The target is deoxyribose-phosphate aldolase from Streptococcus agalactiae serotype V.

Target sequence: MEVKDILKTVDHTLLATTATWPEIQTILDDAMAYETASACIPASYVKKAAEYVSGKLAICTVIGFPNGYSTTAAKVFECQDAIKNGADEIDMVINLTDVKNGDFDTVEEEIRQIKAACQDHILKVIVETCQLTKEELIELCGVVTRSGADFIKTSTGFSTAGATFEDVEVMAKYVGEGVKIKAAGGISSLEDAEKFIALGASRLGTSRIIKIVKNQKVEEGTY

Starting minibinder sequence: GKTAADVDAALQELIRVAGDDFDDDWIQNALQNAMLTAASPDQLYEKIQQIVAYTEQRLRERQ

Co-folded model of the target and the binder:
Amino acid sequence: MEVKDILKTVDHTLLATTATWPEIQTILDDAMAYETASACIPASYVKKAAEYVSGKLAICTVIGFPNGYSTTAAKVFECQDAIKNGADEIDMVINLTDVKNGDFDTVEEEIRQIKAACQDHILKVIVETCQLTKEELIELCGVVTRSGADFIKTSTGFSTAGATFEDVEVMAKYVGEGVKIKAAGGISSLEDAEKFIALGASRLGTSRIIKIVKNQKVEEGTY
Amino acid sequence: GKTAADVDAALQELIRVAGDDFDDDWIQNALQNAMLTAASPDQLYEKIQQIVAYTEQRLRERQ
Repeated sequence: MEVKDILKTVDHTLLATTATWPEIQTILDDAMAYETASACIPASYVKKAAEYVSGKLAICTVIGFPNGYSTTAAKVFECQDAIKNGADEIDMVINLTDVKNGDFDTVEEEIRQIKAACQDHILKVIVETCQLTKEELIELCGVVTRSGADFIKTSTGFSTAGATFEDVEVMAKYVGEGVKIKAAGGISSLEDAEKFIALGASRLGTSRIIKIVKNQKVEEGTY
Repeated sequence: GKTAADVDAALQELIRVAGDDFDDDWIQNALQNAMLTAASPDQLYEKIQQIVAYTEQRLRERQ
């Protein structure tokens, strides 16, 4: 698999709570230069970022992030506001308390409301796999499928583990037609990236892949 | 219960295991969130050990 094919799956990400505009600009510039699928940035930067890239790059942001337990109404507002400000894609976090209470219908209804607010924009649903049993993950694959969301996504990157190969294997087996997979958190080599894609991931949430590619160009003496 | 020294030792283990990856955004974000959300030294220690375990798993699978 060529490096450019890996880069096309990347949502190039900076979500640090202290991120400065110059750091966000670097993320945007690198995502454009390396032709990633998107840049994923904090909601408060979406308007400025959308103006900065002038349509040359898809802007992804996060809602209900990272804890997931804000109210559905708050997440719907965040989604509407982000789209109004120029976001192309939305990554939401489910309310894990609903999962642990066995309230999967509540999770499904929340995703439906947020997808309605997204309209034709891509919605990716973070399930935070490291906090789930395998049975809960399997159930959530069905929930995300029935909800009409575009992606199931493994991890916020803020919990204690990121994506695993097992997570993506389970997702690939149990998601329904029309649902794609995003692996996120801890994707730290081209070999890992390639394996996640081979297992069925269509997007990779990472800041690491561009850094690796830059180091390879420096070591080879290229521009 | 776990002490401040135990938490520091877990952090040093994370630094050793991660090596050059310690400055990677996901590890820094995971660690920062663990520090912000842990209710006790015991909980912080557990969260850091989980990050260590995951980092070790990624390294094993890379080899």

All structures and binding effects described here came from computation rather than experiment.

## Design 1: Q50Y, R58M

Q50Y and R58M, both in binder helix 3, made predicted binding essentially no different. Tyr50 still lay against target Thr160 but lacked the glutamine's hydrogen bond. Met58 kept the arginine's contact with target Phe165 and added Thr164 and Phe196, a largely nonpolar patch suited to methionine. The gain may have offset the loss, and the starting sequence remained the template.

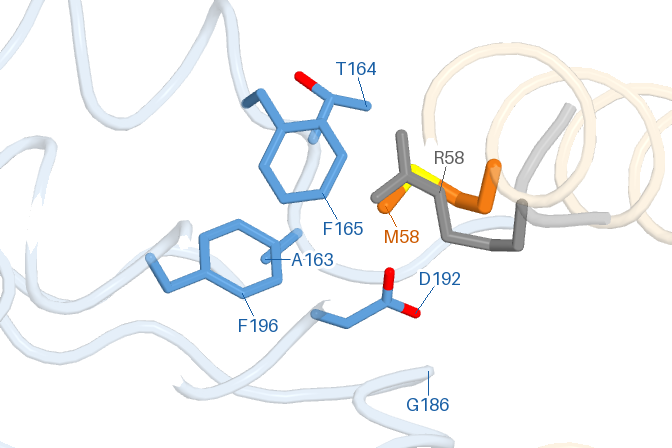
R58M near target Thr164, Phe165 and Phe196, with the old side chain gray, the new one orange and target residues blue. Dashes in these pictures mark polar contacts in a single prediction; a bond that most other predictions lack is treated as absent in the text.

## Design 2: A30L, Y54M, E61L

With A30L, Y54M and E61L, modelled binding dropped sharply. In the template, Ala30 of helix 2 had grazed target Gly157 to Ser159, and Glu61 of helix 3 had rested on target Phe165. Binder Tyr54, also in helix 3, had covered the target's Ala161 to Thr164 loop and hydrogen-bonded to the backbone of Ala163 and Gly185. The variant could not be placed reliably, leaving the cause unresolved.

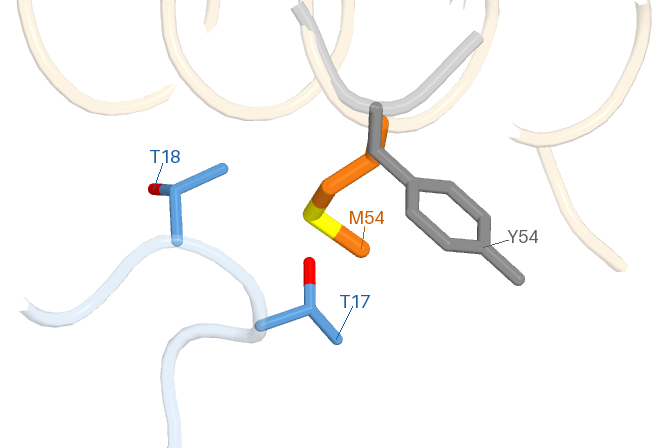
Y54M near target Thr17 and Thr18, with the old binder laid onto the new pose.

## Design 3: D24L, Y54L

The D24L, Y54L variant was expected to bind far more weakly than the template. The binder's loop residue Asp24 had only brushed target Ser188, Ser207 and Arg208. Losing Tyr54's ring and hydrogen bonds seemed the likelier cause, but no dependable pose emerged to support this.

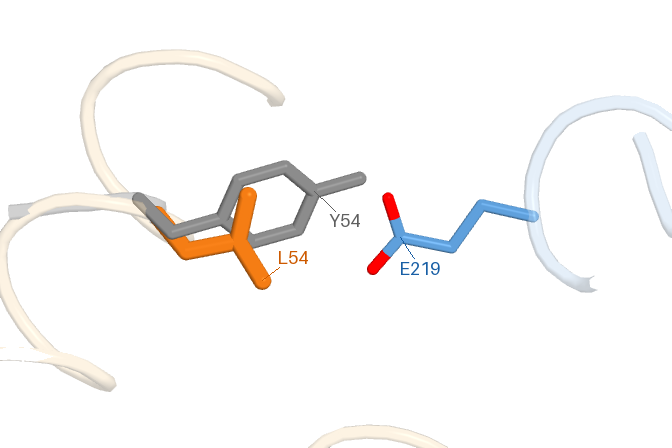
Y54L near target Glu219, with the old binder superimposed on the new pose.

## Design 4: N29W, R62W

When the binder carried N29W and R62W, its predicted affinity fell steeply. Asn29 in helix 2 had leaned on target Phe158, and Arg62 in helix 3 had hydrogen-bonded to target Ser188. Tryptophan may have been too bulky at either site, although the new binding geometry was uncertain.

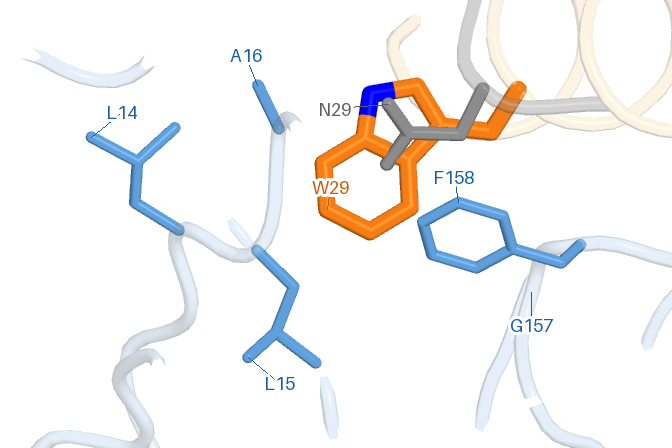
N29W near target Leu14, Gly157 and Phe158.

## Design 5: W26F, K47L

W26F and K47L made predicted binding stronger. In helix 2, Phe26 kept the tryptophan's contacts with target Ala161, Gly185 and Gly186 and added Gly157 and Gly162. Glycines leave the backbone exposed, and the smaller ring may have settled against it more snugly. In helix 3, Leu47 touched target Thr160 as lysine had, without the charge. Both substitutions entered the template.

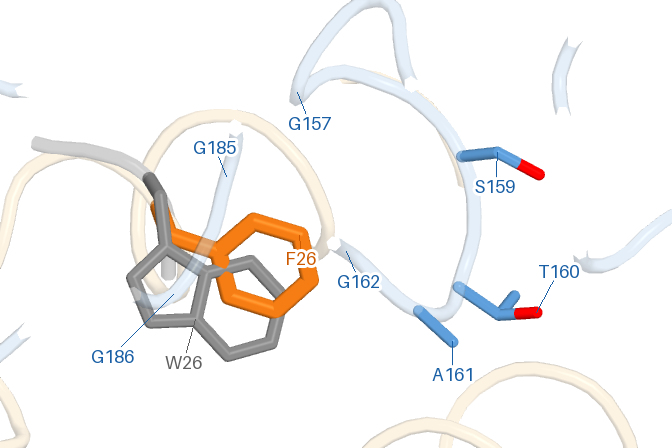
W26F among target Gly157, Ala161, Gly162, Gly185 and Gly186.

## Design 6: D21Y, Y54H, E61T

D21Y, Y54H and E61T were tried, and computed binding dropped greatly. Binder loop residue 21 traded its salt bridge with target Arg208 for a hydrogen bond and packing. His54 hydrogen-bonded to the backbone of target Gly162 instead of Ala163 and Gly185, and covered less of the loop. Thr61 no longer reached target Phe165. Binder Arg58 gained hydrogen bonds to the target backbone, apparently without making up for these losses.

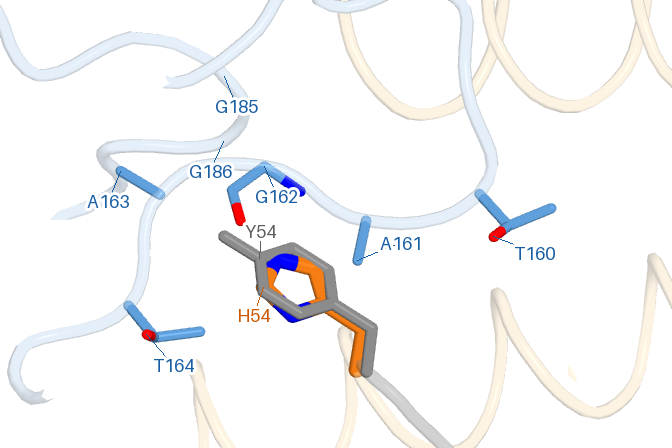
Y54H beside target Ala161, Gly162, Ala163 and Gly185.

## Design 7: D21Q, N29W, E61I

With D21Q, N29W and E61I, binding was expected to decrease greatly relative to the template. The replaced residues had contacted target Arg208, Phe158 and Phe165, respectively, and no trustworthy pose was found for the variant. Neutral glutamine could not preserve the salt bridge. N29W had now featured in two large losses, though never alone.

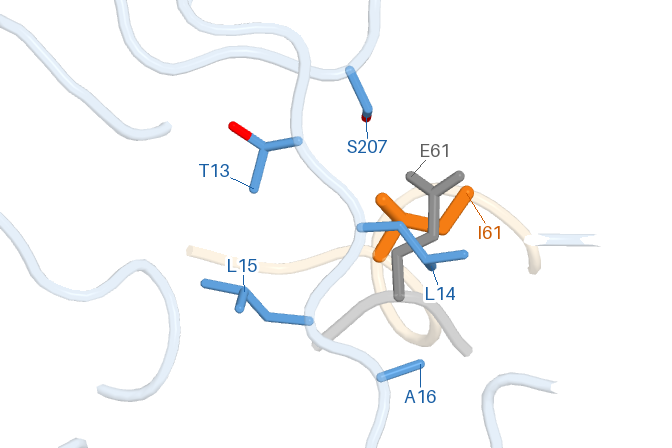
E61I near target Thr13 to Ala16 and Ser207, with the old binder laid onto the new pose.

## Design 8: F26L, Q50S, Y54H

Carrying F26L, Q50S and Y54H, the binder lost much of its predicted affinity. All three side chains shrank, including both rings that had lain on the target's glycine-rich loops and the glutamine that had hydrogen-bonded to target Thr160. Poorer packing was plausible, but the pose was too uncertain to show it.

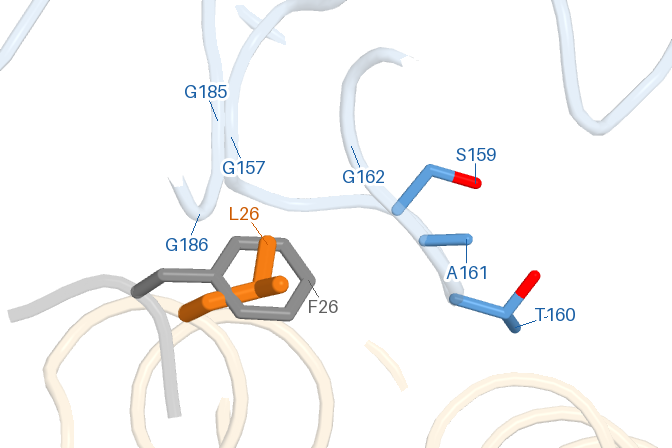
F26L near target Gly157, Ala161 and Gly186.

## Design 9: F26W, E61D

F26W and E61D made modelled binding weaker. Trp26 lacked phenylalanine's contact with target Gly162, and binder Asn33 and Arg58 lost their packing against target Phe158 and Phe196, respectively. Asp61 still touched target Phe165 while avoiding the glutamate's closeness to negatively charged target Glu166. Since that looked harmless, suspicion fell on the tryptophan.

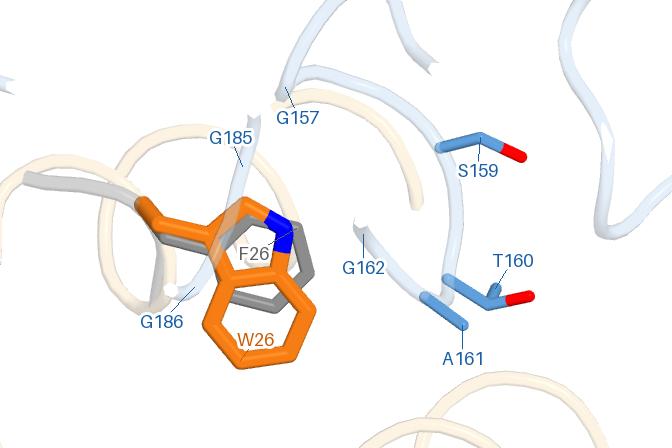
F26W among target Gly157, Ala161, Gly162 and Gly185.

## Design 10: R16E, T37G, Q57R

With R16E, T37G and Q57R, computed binding dropped. In helix 3, Arg57 turned a glancing contact into packing against target Thr164 and a salt bridge with Glu166, which did not explain the decline. Binder positions 16 and 37 had no persistent target contact before or after, so any cost there was presumably indirect.

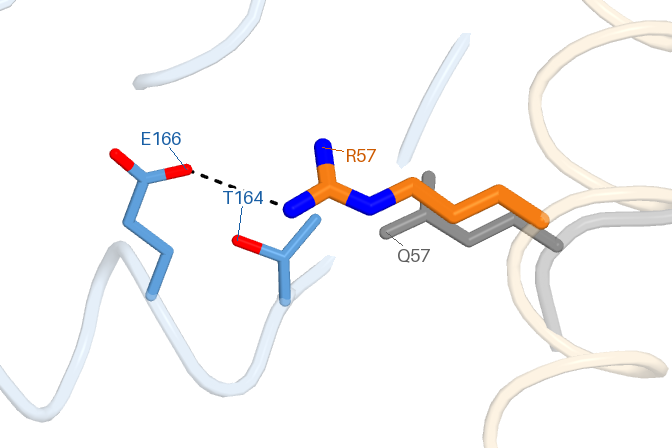
Q57R beside target Thr164 and Glu166.

## Design 11: Q43E, E61D

The Q43E, E61D variant was expected to bind about as well as the template, and was not kept. Position 43 in helix 3 stayed out of the interface. Asp61 again retained target Phe165 and avoided Glu166, but any relief may have been cancelled by packing lost at binder Tyr54, Arg58 and Arg62.

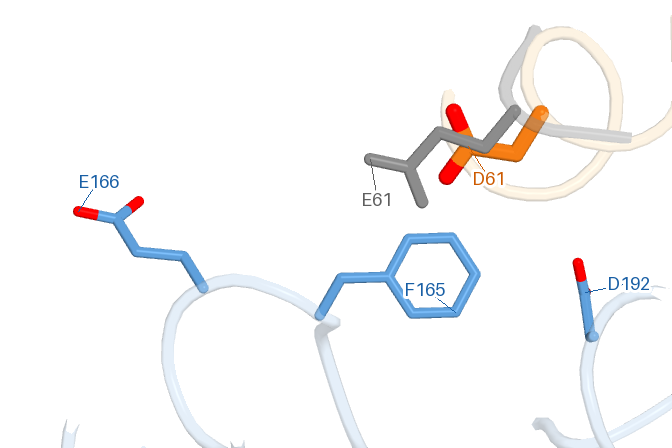
E61D near target Phe165, Glu166 and Asp192.

## Design 12: A30S, L36Q, E61D

When the binder carried A30S, L36Q and E61D, its predicted affinity rose. Where alanine had only skimmed the target, Ser30 hydrogen-bonded to the backbone of target Gly157 and Ser159, a natural role for a small hydroxyl beside a loop. Position 36 in helix 2 made no lasting contact, and Asp61 behaved as before. Serine was thus the likeliest contributor, though not isolated. All three substitutions joined the template.

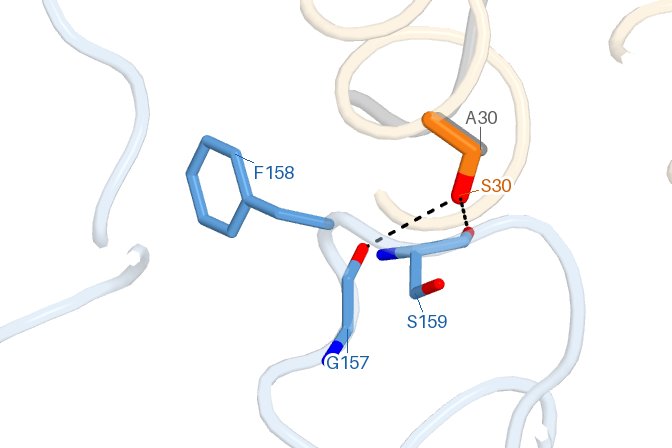
A30S beside target Gly157, Phe158 and Ser159.

## Design 13: Q43E, E46D, L59Q

Q43E, E46D and L59Q made no appreciable difference to predicted binding. None of these helix 3 positions engaged the target consistently, before or after. Binder Ser30 lost its hydrogen bond to target Gly157 at no evident cost, and the template was unchanged.

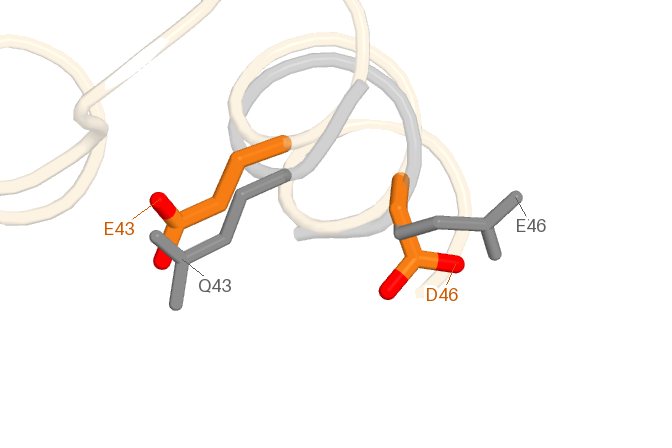
Q43E and E46D, with no target residue close enough to draw.

## Design 14: F26W, I27V, S30A

F26W, I27V and S30A were tried in helix 2, and modelled binding dropped sharply. Trp26 shifted from target Gly162 and Gly185 toward Ser159 and Thr160, Ala30 could not make serine's hydrogen bonds, and position 27 remained outside the interface. The salt bridge from binder Asp24 to target Arg208 also disappeared. The two reversions probably mattered most, but their effects could not be separated.

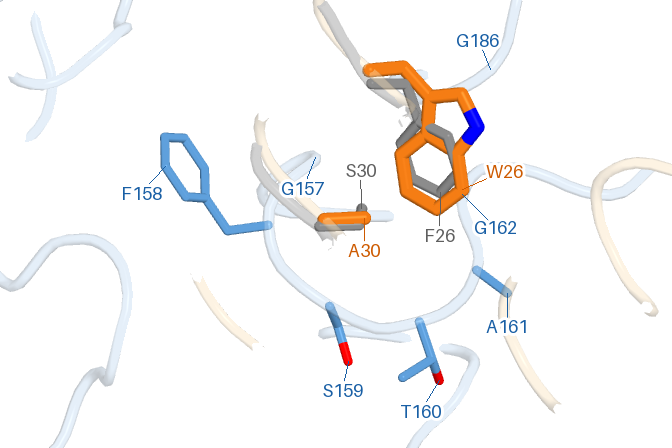
F26W and S30A along target Gly157 to Gly162 and Gly186.

## Design 15: T37G, L47Q, Y54F

With T37G, L47Q and Y54F, binding was expected to stay level with the template, which was retained. Gly37 made no stable contact, and Gln47 touched target Thr160 as leucine had. Phe54 kept only target Ala161 and Gly162, losing tyrosine's hydrogen bonds. The ring may have sufficed, or new contacts may have compensated: binder Arg58 reached target Gly186 and Phe196, and binder Arg62 formed a salt bridge with target Asp192.

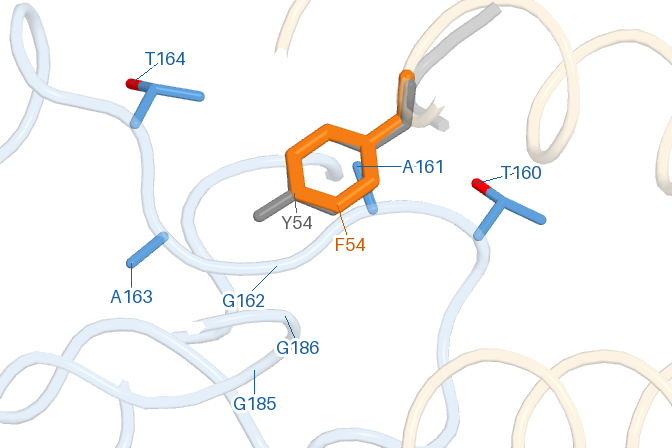
Y54F beside target Ala161, Gly162, Ala163 and Gly185.

## Design 16: I27H, M35R, Q43E

Once the binder carried I27H, M35R and Q43E, its predicted affinity rose. The contacts did not explain this: none of these positions touched the target steadily, binder Phe26 lost target Gly162, and binder Ser30 lost its hydrogen bonds to the target backbone. Q43E had appeared twice without a gain, hinting at the two helix 2 substitutions. All three were carried into the template.

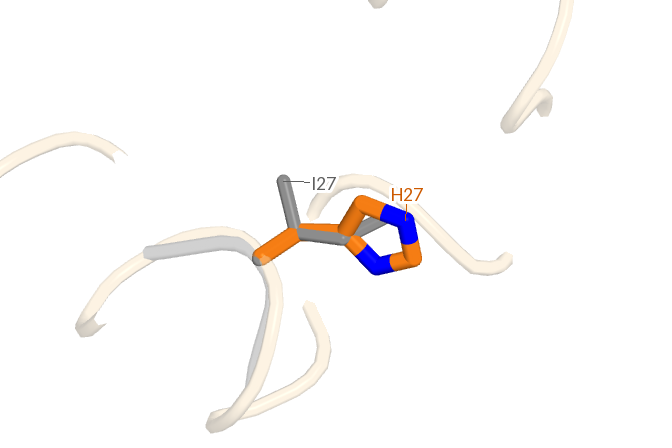
I27H, with no target residue near enough to show.

## Design 17: S40D, Q50R

S40D and Q50R left computed binding about the same, and neither was kept. Binder loop position 40 stayed clear of the interface. Arg50 lay against target Thr160 without glutamine's hydrogen bond, suggesting, as in design 1, that this bond was dispensable or could be offset elsewhere.

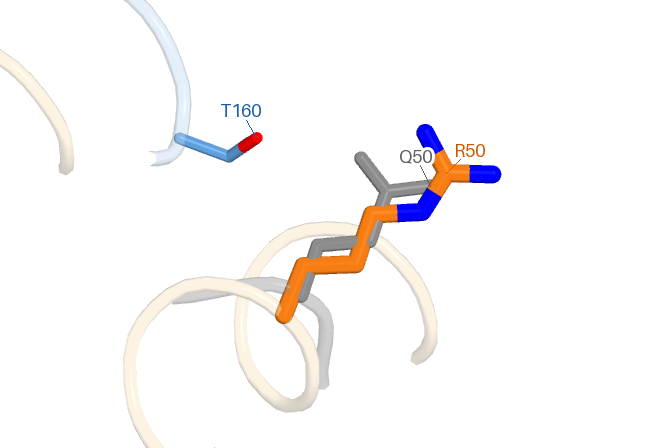
Q50R beside target Thr160.

## What the target wants from a binder

Design 16 was the best overall, predicted to bind far better than the start, with moderate confidence in its interface. It carried W26F, I27H, A30S, M35R, L36Q, Q43E, K47L and E61D.

Final sequence: GKTAADVDAALQELIRVAGDDFDDDFHQNSLQNARQTAASPDELYELIQQIVAYTEQRLRDRQ

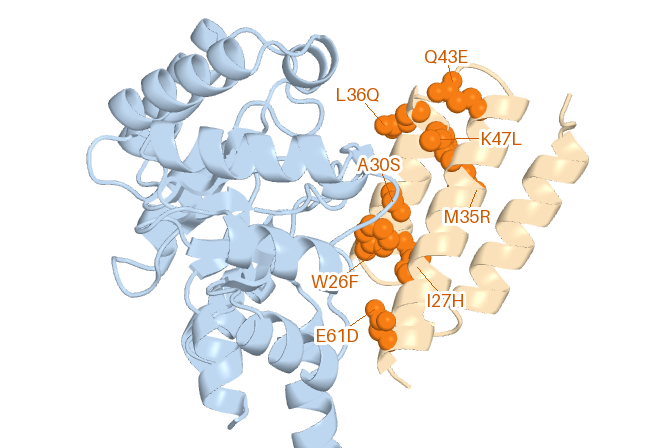
The final complex, with the target pale blue, the binder pale orange and side chains that differ from the start as orange spheres.

The predictions favored two aromatic rings against the target's glycine-rich loops: phenylalanine at binder position 26, and tyrosine, or possibly phenylalanine, at 54. They also favored a small polar serine at 30, although its hydrogen bonds did not persist.

Around this center, the binder's acidic Asp21 and Asp24 paired with target Arg208, and its Asn29 and Asn33 lay against target Phe158. Binder Asp25, Gln32 and Arg62 hydrogen-bonded to target Ser207, Thr17 and Ser188, respectively. Binder positions 47, 50 and 51 covered target Thr160, with some latitude at 47 and 50. Binder Arg58 and Asp61 rested on target Phe165, the arginine also pairing with target Asp192.

The predictions disfavored designs with tryptophan at 26 or 29, with leucine, methionine or histidine at 54, or without the negative charge at 21. Because substitutions always came in groups, each preference remained an inference.